A binder for a STAS domain: worked questions on one interface

A single phenylalanine is the most distinctive feature of this site: the only aromatic residue among those the binder touches, on a surface made mostly of small and greasy side chains with a few charges around them. It belongs to a STAS domain-containing protein from Haloechinothrix, and the binder is a small helical protein of 68 residues. Everything below is computed, not measured: structure prediction supplies the complexes, and the confidence of their interfaces supplies the verdicts.

Target sequence: MRPDTIDLSLDHPTQDVAVVTAAGVVDAATVGRLDELLAPRLSCAVSMVVLDVSRVHFLGITAVQSILAASRRMRARGGRFCLVGHPHCVERALRAANFAGQVERYSTVDEALDSHTGMLAGR

Starting binder sequence: SDEIEAQAIMLFAEMADEIRRAPSDDPEALEFKEIVSSKEAAEAYRKVRENGLLARFERVYRKYAENN

Structure prediction before any mutation:
């Protein structure tokens, strides 16, 4: 198998929010690394997970399945899962999979974070 | 779940359309062209997935989608 072409990072803007940034190719060969990074955050550690795909150049079939599953896991435990960014490859994949209306989407991480702060504060 | 698989099949079918148009002289593409041309999308998706070929399928798709 070729070396993966995904770059991943994790930040905690607050103790209650995880921001995962993905860049490059998220396909059947690379998505496992994304799943491993997300999994502890989907279980109980935070109330909001943000996945920033702004620099993703390809979003494959398994990647769409993983993102949908992650969104559903967070919702099932009363949390939020937010997708950030609108690269053309991501928009096409979400549309083709009829997934775009099933996940919270924002243009920037700051917009996603602002929505969480306002919602918590009742603003 | 069945809904997540249905969404995967829908995306697979879109990728399959592009692979059907790939050159027939590329042996990497030829196997996938035959699978996607001879089977319904759901059956083709499951065959590709179950044989561990999904990453290769996606690389073939990317190879020809970028050239269009």
């Amino acid at each position: 198998m070729r070396p993966d072409t995904i770059d991943l990072s994790l930040d905690h803007p607050t103790q209650d929010v995880a921001v995962v940034t993905a860049a490059g190719v998220v396909d059947a060969a690379t998505v496992g690394r994304l799943d491993e990074l997300l999994a502890p955050r989907l279980s109980c550690a935070v109330s909001m997970v943000v996945l920033d795909v702004s620099r993703v150049h390809f979003l494959g079939i398994t990647a769409v399945q993983s993102i949908l599953a992650a969104s559903r896991r967070m919702r099932a435990r009363g949390g939020r899962f937010c997708l950030v960014g609108h690269p053309h490859c991501v928009e096409r994949a979400l549309r083709a999979a009829n997934f775009a209306g099933q996940v919270e989407r924002y243009s920037t991480v700051d917009e996603a974070l602002d929505s969480h702060t306002g919602m918590l504060a009742g603003r | 779940s069945d809904e997540i698989e249905a969404q995967a099949i829908m995306l697979f079918a879109e990728m399959a359309d592009e692979i059907r148009r790939a050159p027939s002289d590329d042996p990497e593409a030829l196997e996938f062209k035959e699978i996607v041309s001879s089977k319904e999308a759901a059956e083709a998706y499951r065959k590709v997935r179950e044989n561990g070929l999904l990453a290769r399928f996606e690389r073939v798709y990317r190879k020809y989608a970028e050239n269009n």

The phenylalanine is the target's Phe58. In the starting model, binder helix 4 reaches it through Glu58, Tyr61 and Arg62, and helix 1 through Met15. Helix 1 also runs along the target's Ile61, Val64, Gln65, Leu68, Ala69, Ala93, Ala96 and Ala97, with Arg72 near its beginning. From helix 3, Tyr45 adds a hydrogen bond to the target's Gln65. This binder is the first current lead, and each candidate is compared with the lead of its moment.

Is complex formation with the target favoured or disfavoured by Ile4→Leu and Glu5→Leu in helix 1, together with Tyr45→Val in helix 3? Strongly disfavoured, by prediction, so the current lead stays. In the lead, Ile4 lies against the target's Gln65, Leu68, Ala69 and Arg72, Glu5 makes only slight contact with Gln65, and Tyr45 hydrogen-bonds to that same glutamine. The candidate yields no reliable model of the complex, so its new contacts cannot be read. Valine cannot replace tyrosine's hydrogen bond, but with three edits made at once the loss cannot be pinned on any one.

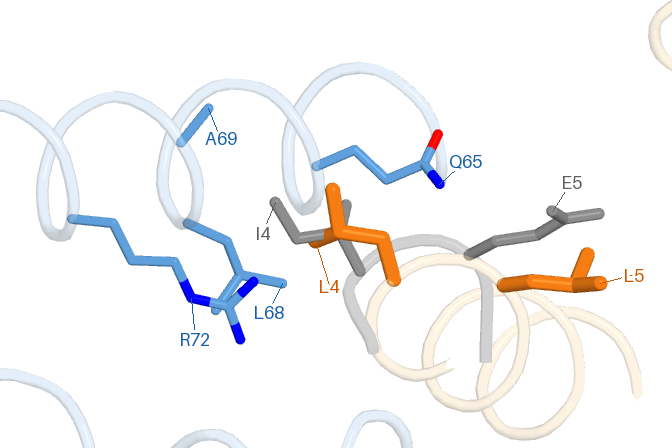
Close-up of Ile4→Leu and Glu5→Leu, with the old side chains gray, the new ones orange and the target's Gln65, Leu68, Ala69 and Arg72 blue. Throughout, dashed lines are the polar contacts of just the one model drawn; some don't hold up in repeat predictions, and the text doesn't count them.

If Gln7→Ala went into helix 1 of the binder, would the complex with the target be more or less stable? More stable, the prediction says, and the edit is carried forward. Gln7 rests against the target's Ala97 and its side chain hydrogen-bonds to the backbone of Asn98. Alanine keeps the contact with Ala97 and gives up the hydrogen bond. Since this edit stands alone, the gain belongs to it; a likely reason is that a small, nonpolar side chain suits the alanine surface better than a larger polar one.

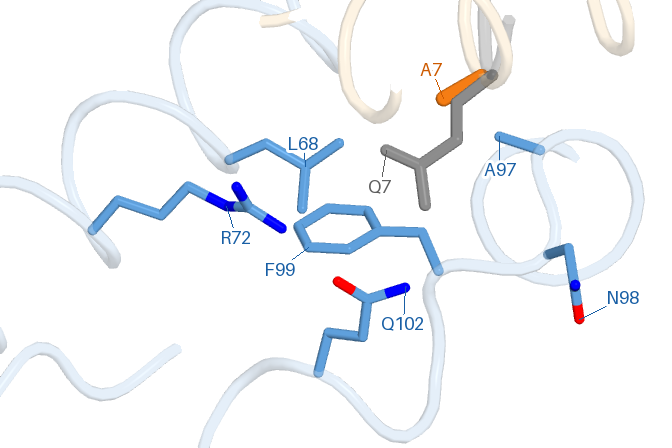
Close-up of Gln7→Ala beside the target's Leu68, Arg72, Ala97, Asn98, Phe99 and Gln102.

Characterise the effect on binding of Leu11→Ile in helix 1 with Tyr61→Gly and Arg62→Met in helix 4. Very unfavourable: predicted binding suffers badly, and the current lead is kept. Isoleucine still meets the target's Ile61 and Val64, exchanging Ala93 for Ala97. Helix 4 changes more. Tyr61 had lain against Phe58, and glycine touches nothing there. Arg62 had formed a salt bridge with the target's Asp4 and covered Val25 and Phe58; methionine keeps only Phe58. Glu14 also loses Ala96. Elsewhere, Glu18 gains a salt bridge with the target's Arg92, and Glu58 shifts to contact Ile61 and hydrogen-bond to the backbone of Thr62. The loss of side chain and charge on helix 4 probably contributes, though the trio does not show which edit matters most.

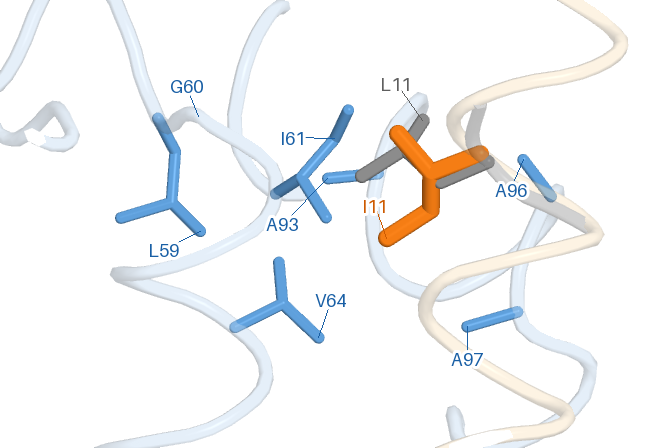
Close-up of Leu11→Ile beside the target's Leu59, Gly60, Ile61, Val64, Ala93, Ala96 and Ala97.

What consequence does Leu11→Thr, on its own in helix 1, have for the binding of the binder to the target? Binding is predicted to become weaker, and the edit is dropped. Leucine reaches the target's Ile61, Val64 and Ala93; threonine keeps only Ile61. A new salt bridge between the binder's Glu14 and the target's Arg92 does not make up the difference. Threonine is smaller and more polar than leucine, so it probably fills this greasy patch less well.

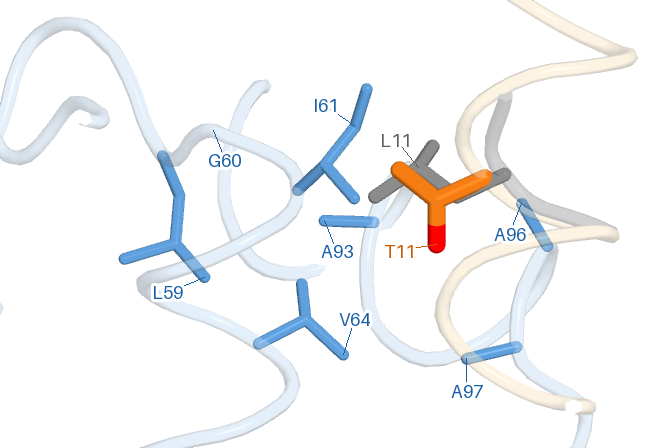
Close-up of Leu11→Thr beside the target's Leu59, Gly60, Ile61, Val64, Ala93, Ala96 and Ala97.

Tell me whether Ile4→Val in helix 1, with Glu58→Lys and Glu66→Phe in helix 4, affects how the binder binds the target. It seems to: predicted binding weakens greatly, and the current lead survives. Ile4 has the same four neighbours as before. Glu58 touches Phe58, and its side chain hydrogen-bonds to the backbone of the target's Ala28 and Ile61, although the target's Asp27, also negative, is close by. Glu66 only grazes His57 and Phe58. A positive lysine might look like a remedy for the crowded negative charges, yet the candidate gives no trustworthy pose. The cause cannot be divided among the three edits.

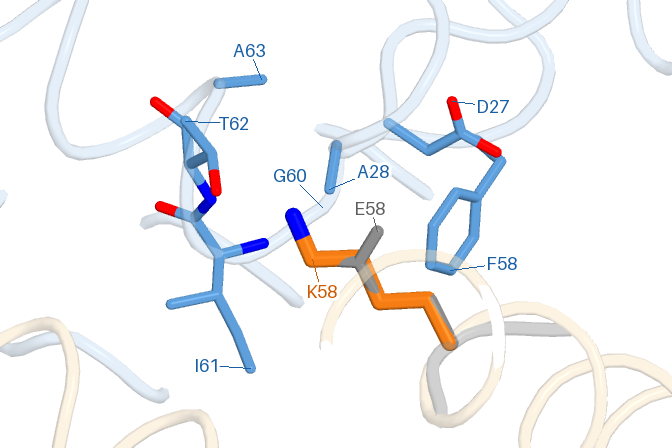
Close-up of Glu58→Lys, laid onto the earlier design's pose, beside the target's Asp27, Ala28, Phe58, Gly60, Ile61, Thr62 and Ala63.

What do Phe12→Met in helix 1 and Leu54→Ile with Glu58→Asp in helix 4 do to the binder's affinity for the target? They lower it, according to the prediction, and none is kept. Methionine holds phenylalanine's contact with the target's Ile61. Isoleucine at 54 settles against Ile61, where leucine had touched Ala28, Ile61 and Thr62 only lightly. Aspartate touches Phe58 and Gly60 but keeps just one of glutamate's two backbone hydrogen bonds, the one to Ile61. Met15 loses Phe58. Against this, the target's Arg92 gains a salt bridge from Glu18 and a hydrogen bond from Tyr61, and Lys63 meets the target's Met1. With gains and losses mixed, the contacts do not settle which edit is to blame.

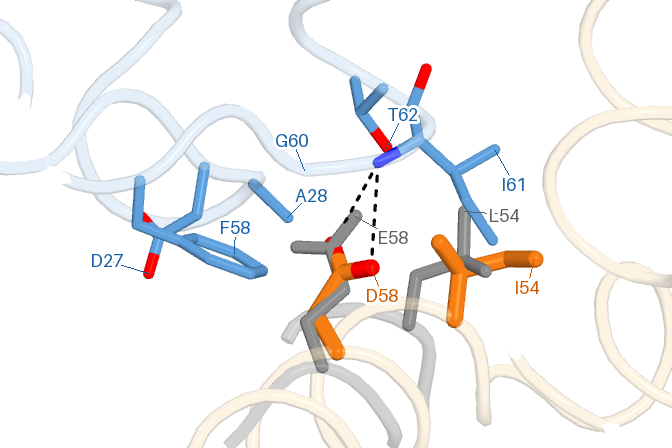
Close-up of Glu58→Asp and Leu54→Ile beside the target's Asp27, Ala28, Phe58, Gly60, Ile61 and Thr62.

Is complex formation favoured or disfavoured by Ile4→Asp and Glu14→Gln in helix 1 with Glu58→Ser in helix 4? Neither; predicted formation is about the same, and the current lead is retained. Aspartate trades isoleucine's broad contact for a salt bridge with the target's Arg72. Glutamine stays against Ala96, as glutamate did. Serine still touches Phe58 but drops both backbone hydrogen bonds, along with the negative charge near Asp27, and Met15 again loses Phe58. The new salt bridge may offset some of these losses, but the trio does not prove that any of its edits is harmless alone.

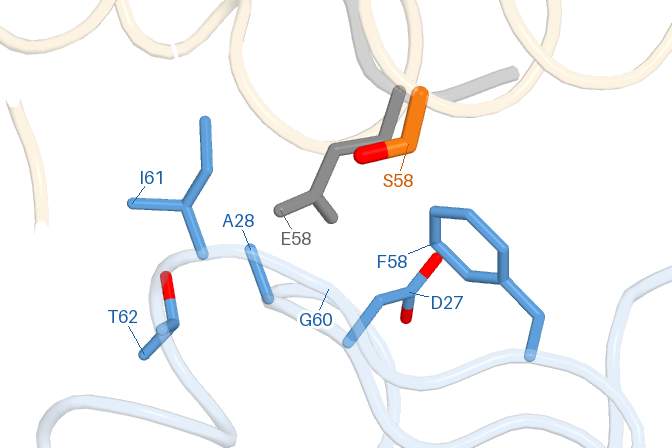
Close-up of Glu58→Ser beside the target's Asp27, Ala28, Phe58, Gly60, Ile61 and Thr62.

If Met10→Ser in helix 1 and Leu53→Lys with Leu54→Ile in helix 4 went into the binder, would the complex be more or less stable? More stable, by prediction, and all three are carried forward. Met10 lies against the target's Ala97; serine instead makes a side-chain hydrogen bond to the backbone of Ala96. Position 53 has no steady contact before or after. Isoleucine at 54 turns leucine's light touches into a firmer contact with Ala28. The new contacts at 10 and 54 may both help, but the gain belongs to the set.

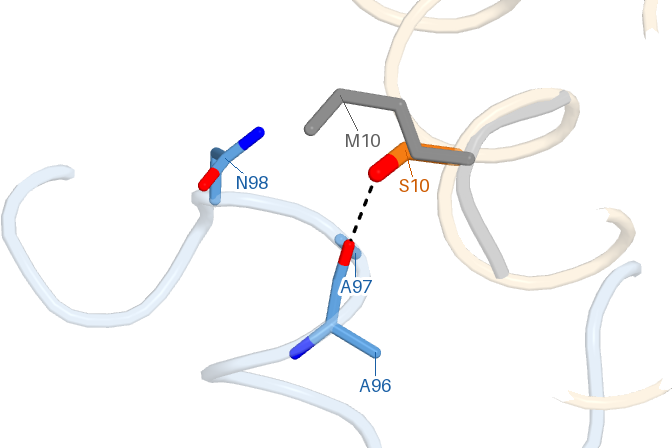
Close-up of Met10→Ser beside the target's Ala96, Ala97 and Asn98.

Characterise the effect of Glu5→Met and Ala8→Leu in helix 1 with Ser24→Pro in a loop. Unfavourable: predicted binding suffers, and the current lead stands. Glu5's slight contact with the target's Gln65 disappears, and position 24 touches nothing either way. Leucine at 8 keeps Gln65 and adds Ile61 and Val64, but its neighbours pay: Ile4 loses Gln65, Tyr45 swaps its hydrogen bond with Gln65 for contact with Ile61, and Ile54 leaves Ala28. The larger leucine may be displacing them, though this group cannot prove it.

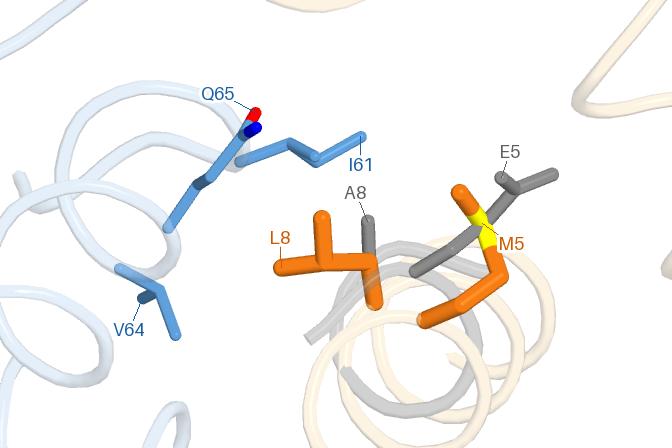
Close-up of Ala8→Leu and Glu5→Met beside the target's Ile61, Val64 and Gln65.

What consequence do Val60→Ile, Lys63→Glu and Asn67→Lys, all in helix 4, have for binding? None to speak of; predicted binding is essentially unchanged, and the current lead stays. None of the three positions has steady contact with the target before or after, which fits the flat result.

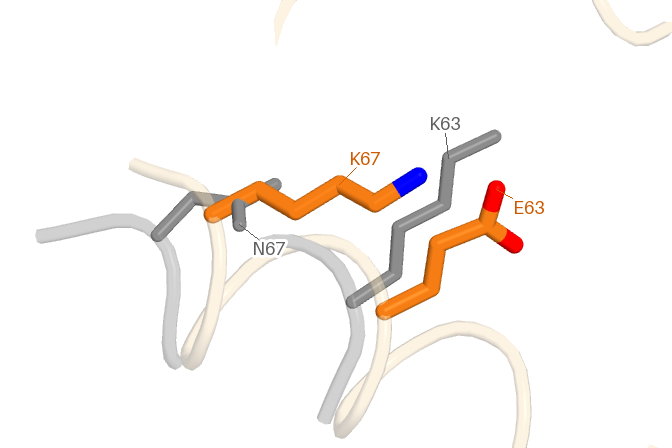
Close-up of Asn67→Lys and Lys63→Glu, with no target residue close enough to be drawn.

Tell me whether Ile19→Leu in helix 1, Ala29→Met in helix 2 and Asn67→Lys in helix 4 affect how the binder binds. They don't appear to: the prediction barely moves, and the edits are set aside. The edited residues stay out of steady contact. Glu14 and Glu18 each gain a salt bridge with the target's Arg92, but these bring no clear predicted benefit.

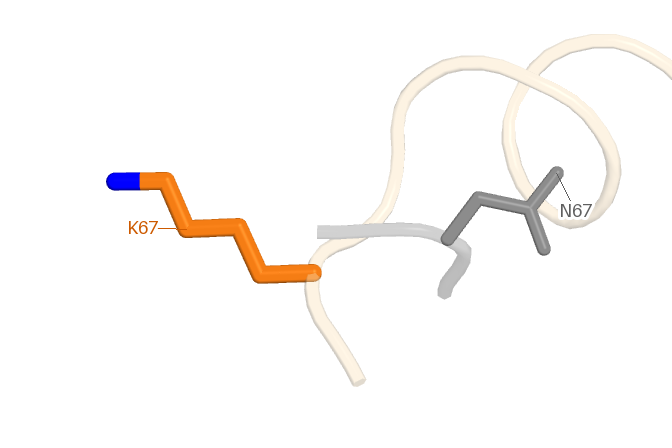
Close-up of Asn67→Lys, with the old binder laid onto the new pose and no target residue close enough to be drawn.

What do Ser10→Thr in helix 1 and Glu58→Pro with Arg62→Tyr in helix 4 do to the binder's affinity? They lower it sharply, in the prediction, and the current lead is unchanged. Ser10 offers its hydrogen bond to the backbone of Ala96. Glu58 touches Asp27, Phe58 and Gly60 and hydrogen-bonds to the backbone of Ala28 and Ile61. Arg62 pairs with the target's Asp4 and covers Val25 and Phe58. No dependable pose replaces these. Proline is poorly tolerated within helices, so it is a plausible culprit, but the other two edits are not cleared.

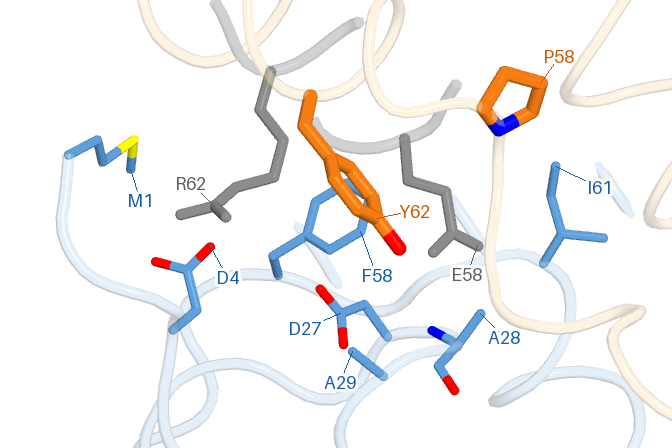
Close-up of Arg62→Tyr and Glu58→Pro, laid onto the earlier design's pose, beside the target's Met1, Asp4, Asp27, Ala28, Ala29, Phe58 and Ile61.

Is complex formation favoured or disfavoured by Ala8→Leu alone? Disfavoured, the prediction says, and alanine remains. Leucine again adds the target's Ile61 and Val64 to Gln65, and Glu14 gains a salt bridge with Arg92. Yet Ile4 loses Gln65, Met15 loses Phe58 and Tyr45 loses its hydrogen bond. With the edit isolated, the cost belongs to position 8, and leucine's extra bulk is the likely reason.

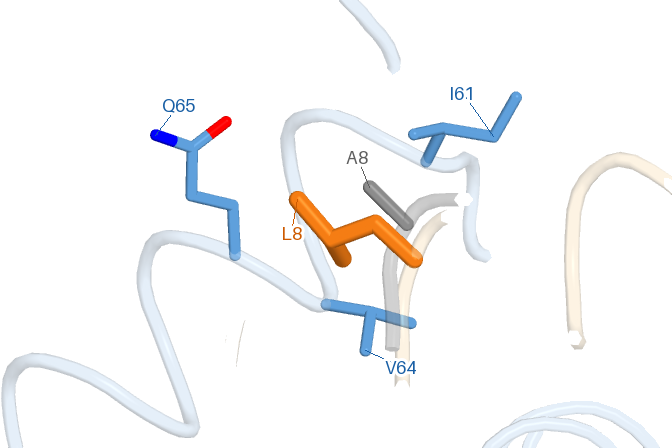
Close-up of Ala8→Leu beside the target's Ile61, Val64 and Gln65.

If Tyr45→Phe went into helix 3, would the complex be more or less stable? About equally stable, by prediction, so the current lead keeps its tyrosine. The hydrogen bond with the target's Gln65 goes, and phenylalanine lies against Ile61 instead. That nonpolar contact probably compensates for the lost polar one.

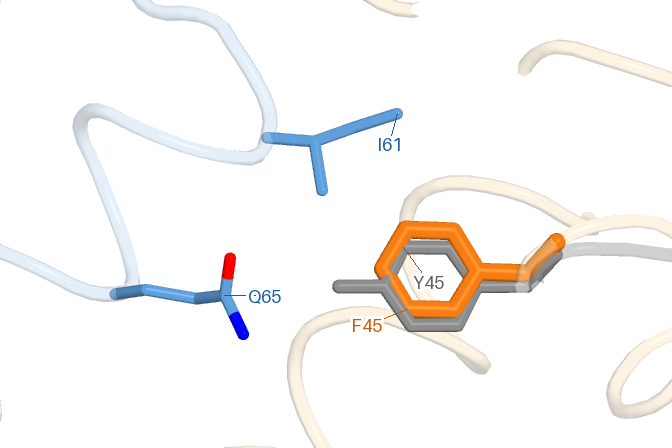
Close-up of Tyr45→Phe beside the target's Ile61 and Gln65.

Characterise the effect of Glu5→Gln and Glu14→Phe in helix 1 with Glu58→Arg in helix 4. Very unfavourable: predicted binding collapses, and the current lead holds. Glu5 has only its slight contact with Gln65, Glu14 lies against Ala96, and Glu58 has the contacts and backbone hydrogen bonds already described. The candidate gives no reliable pose to compare. Reversing the charge at 58 is again part of a large loss, as with lysine, but again it has company.

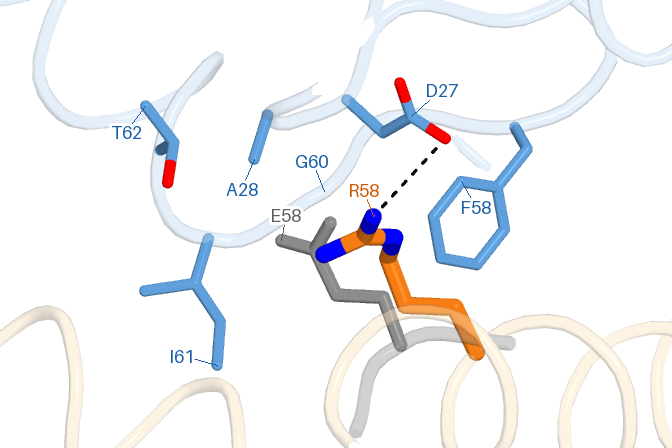
Close-up of Glu58→Arg beside the target's Asp27, Ala28, Phe58, Gly60, Ile61 and Thr62.

What consequence does Arg49→Leu in helix 3 have for binding? None of note; predicted binding is unchanged, and the edit is not adopted. Neither side chain has steady contact with the target, which agrees with the result.

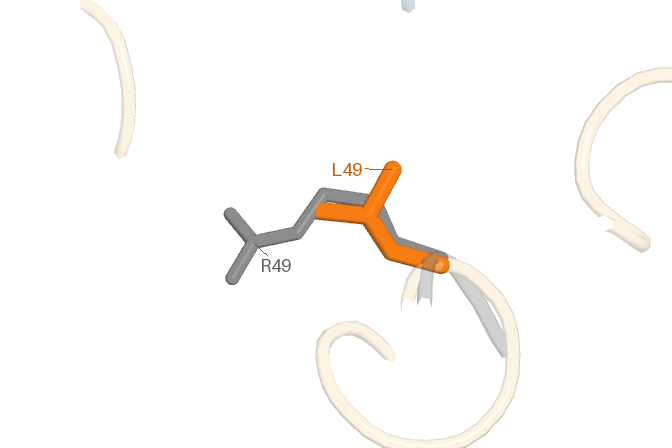
Close-up of Arg49→Leu, with no target residue close enough to be drawn.

The best design overall is therefore the lead that carries Gln7→Ala, Met10→Ser, Leu53→Lys and Leu54→Ile. It is predicted to bind far better than the starting binder, with a confidently modelled interface.

Best binder sequence: SDEIEAAAISLFAEMADEIRRAPSDDPEALEFKEIVSSKEAAEAYRKVRENGKIARFERVYRKYAENN

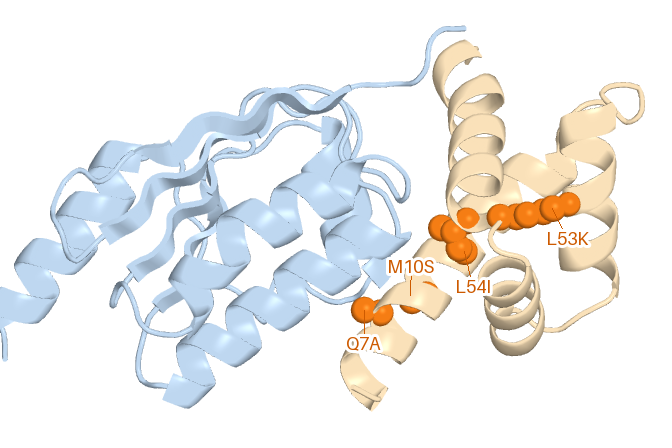
The whole final complex, with the target pale blue, the binder pale orange and the side chains that differ from the start shown as orange spheres.

What does this target want from a binder? The predictions favor a first helix that is small where it meets the target's alanines and greasy where it meets Ile61 and Val64. The clearest lessons come from single edits: alanine beats glutamine at 7, alanine beats leucine at 8, and leucine beats threonine at 11. Serine at 10 and isoleucine at 54 belong to a successful set, so their separate worth is unproven; isoleucine at 54 also appears in a losing set. Position 45 accepts tyrosine or phenylalanine equally well.

On helix 4, the predictions favor keeping Glu58, Tyr61 and Arg62 around the target's Phe58, with Arg62 also pairing with an acidic residue. This advice is more tentative, because none of the three was changed alone. Lysine, arginine and proline at 58 each appear in a severe loss, whereas serine there appears in a neutral set. Position 4 is similarly unresolved: leucine and valine accompany severe losses, aspartate a neutral result. Positions away from the target, such as 49, offer little predicted gain.

Above all, avoid judging an edit by its own new contacts. Leucine at 8 gains neighbours and still lowers predicted binding, while alanine at 7 gives up a hydrogen bond and raises it. What counts is how the whole interface fits.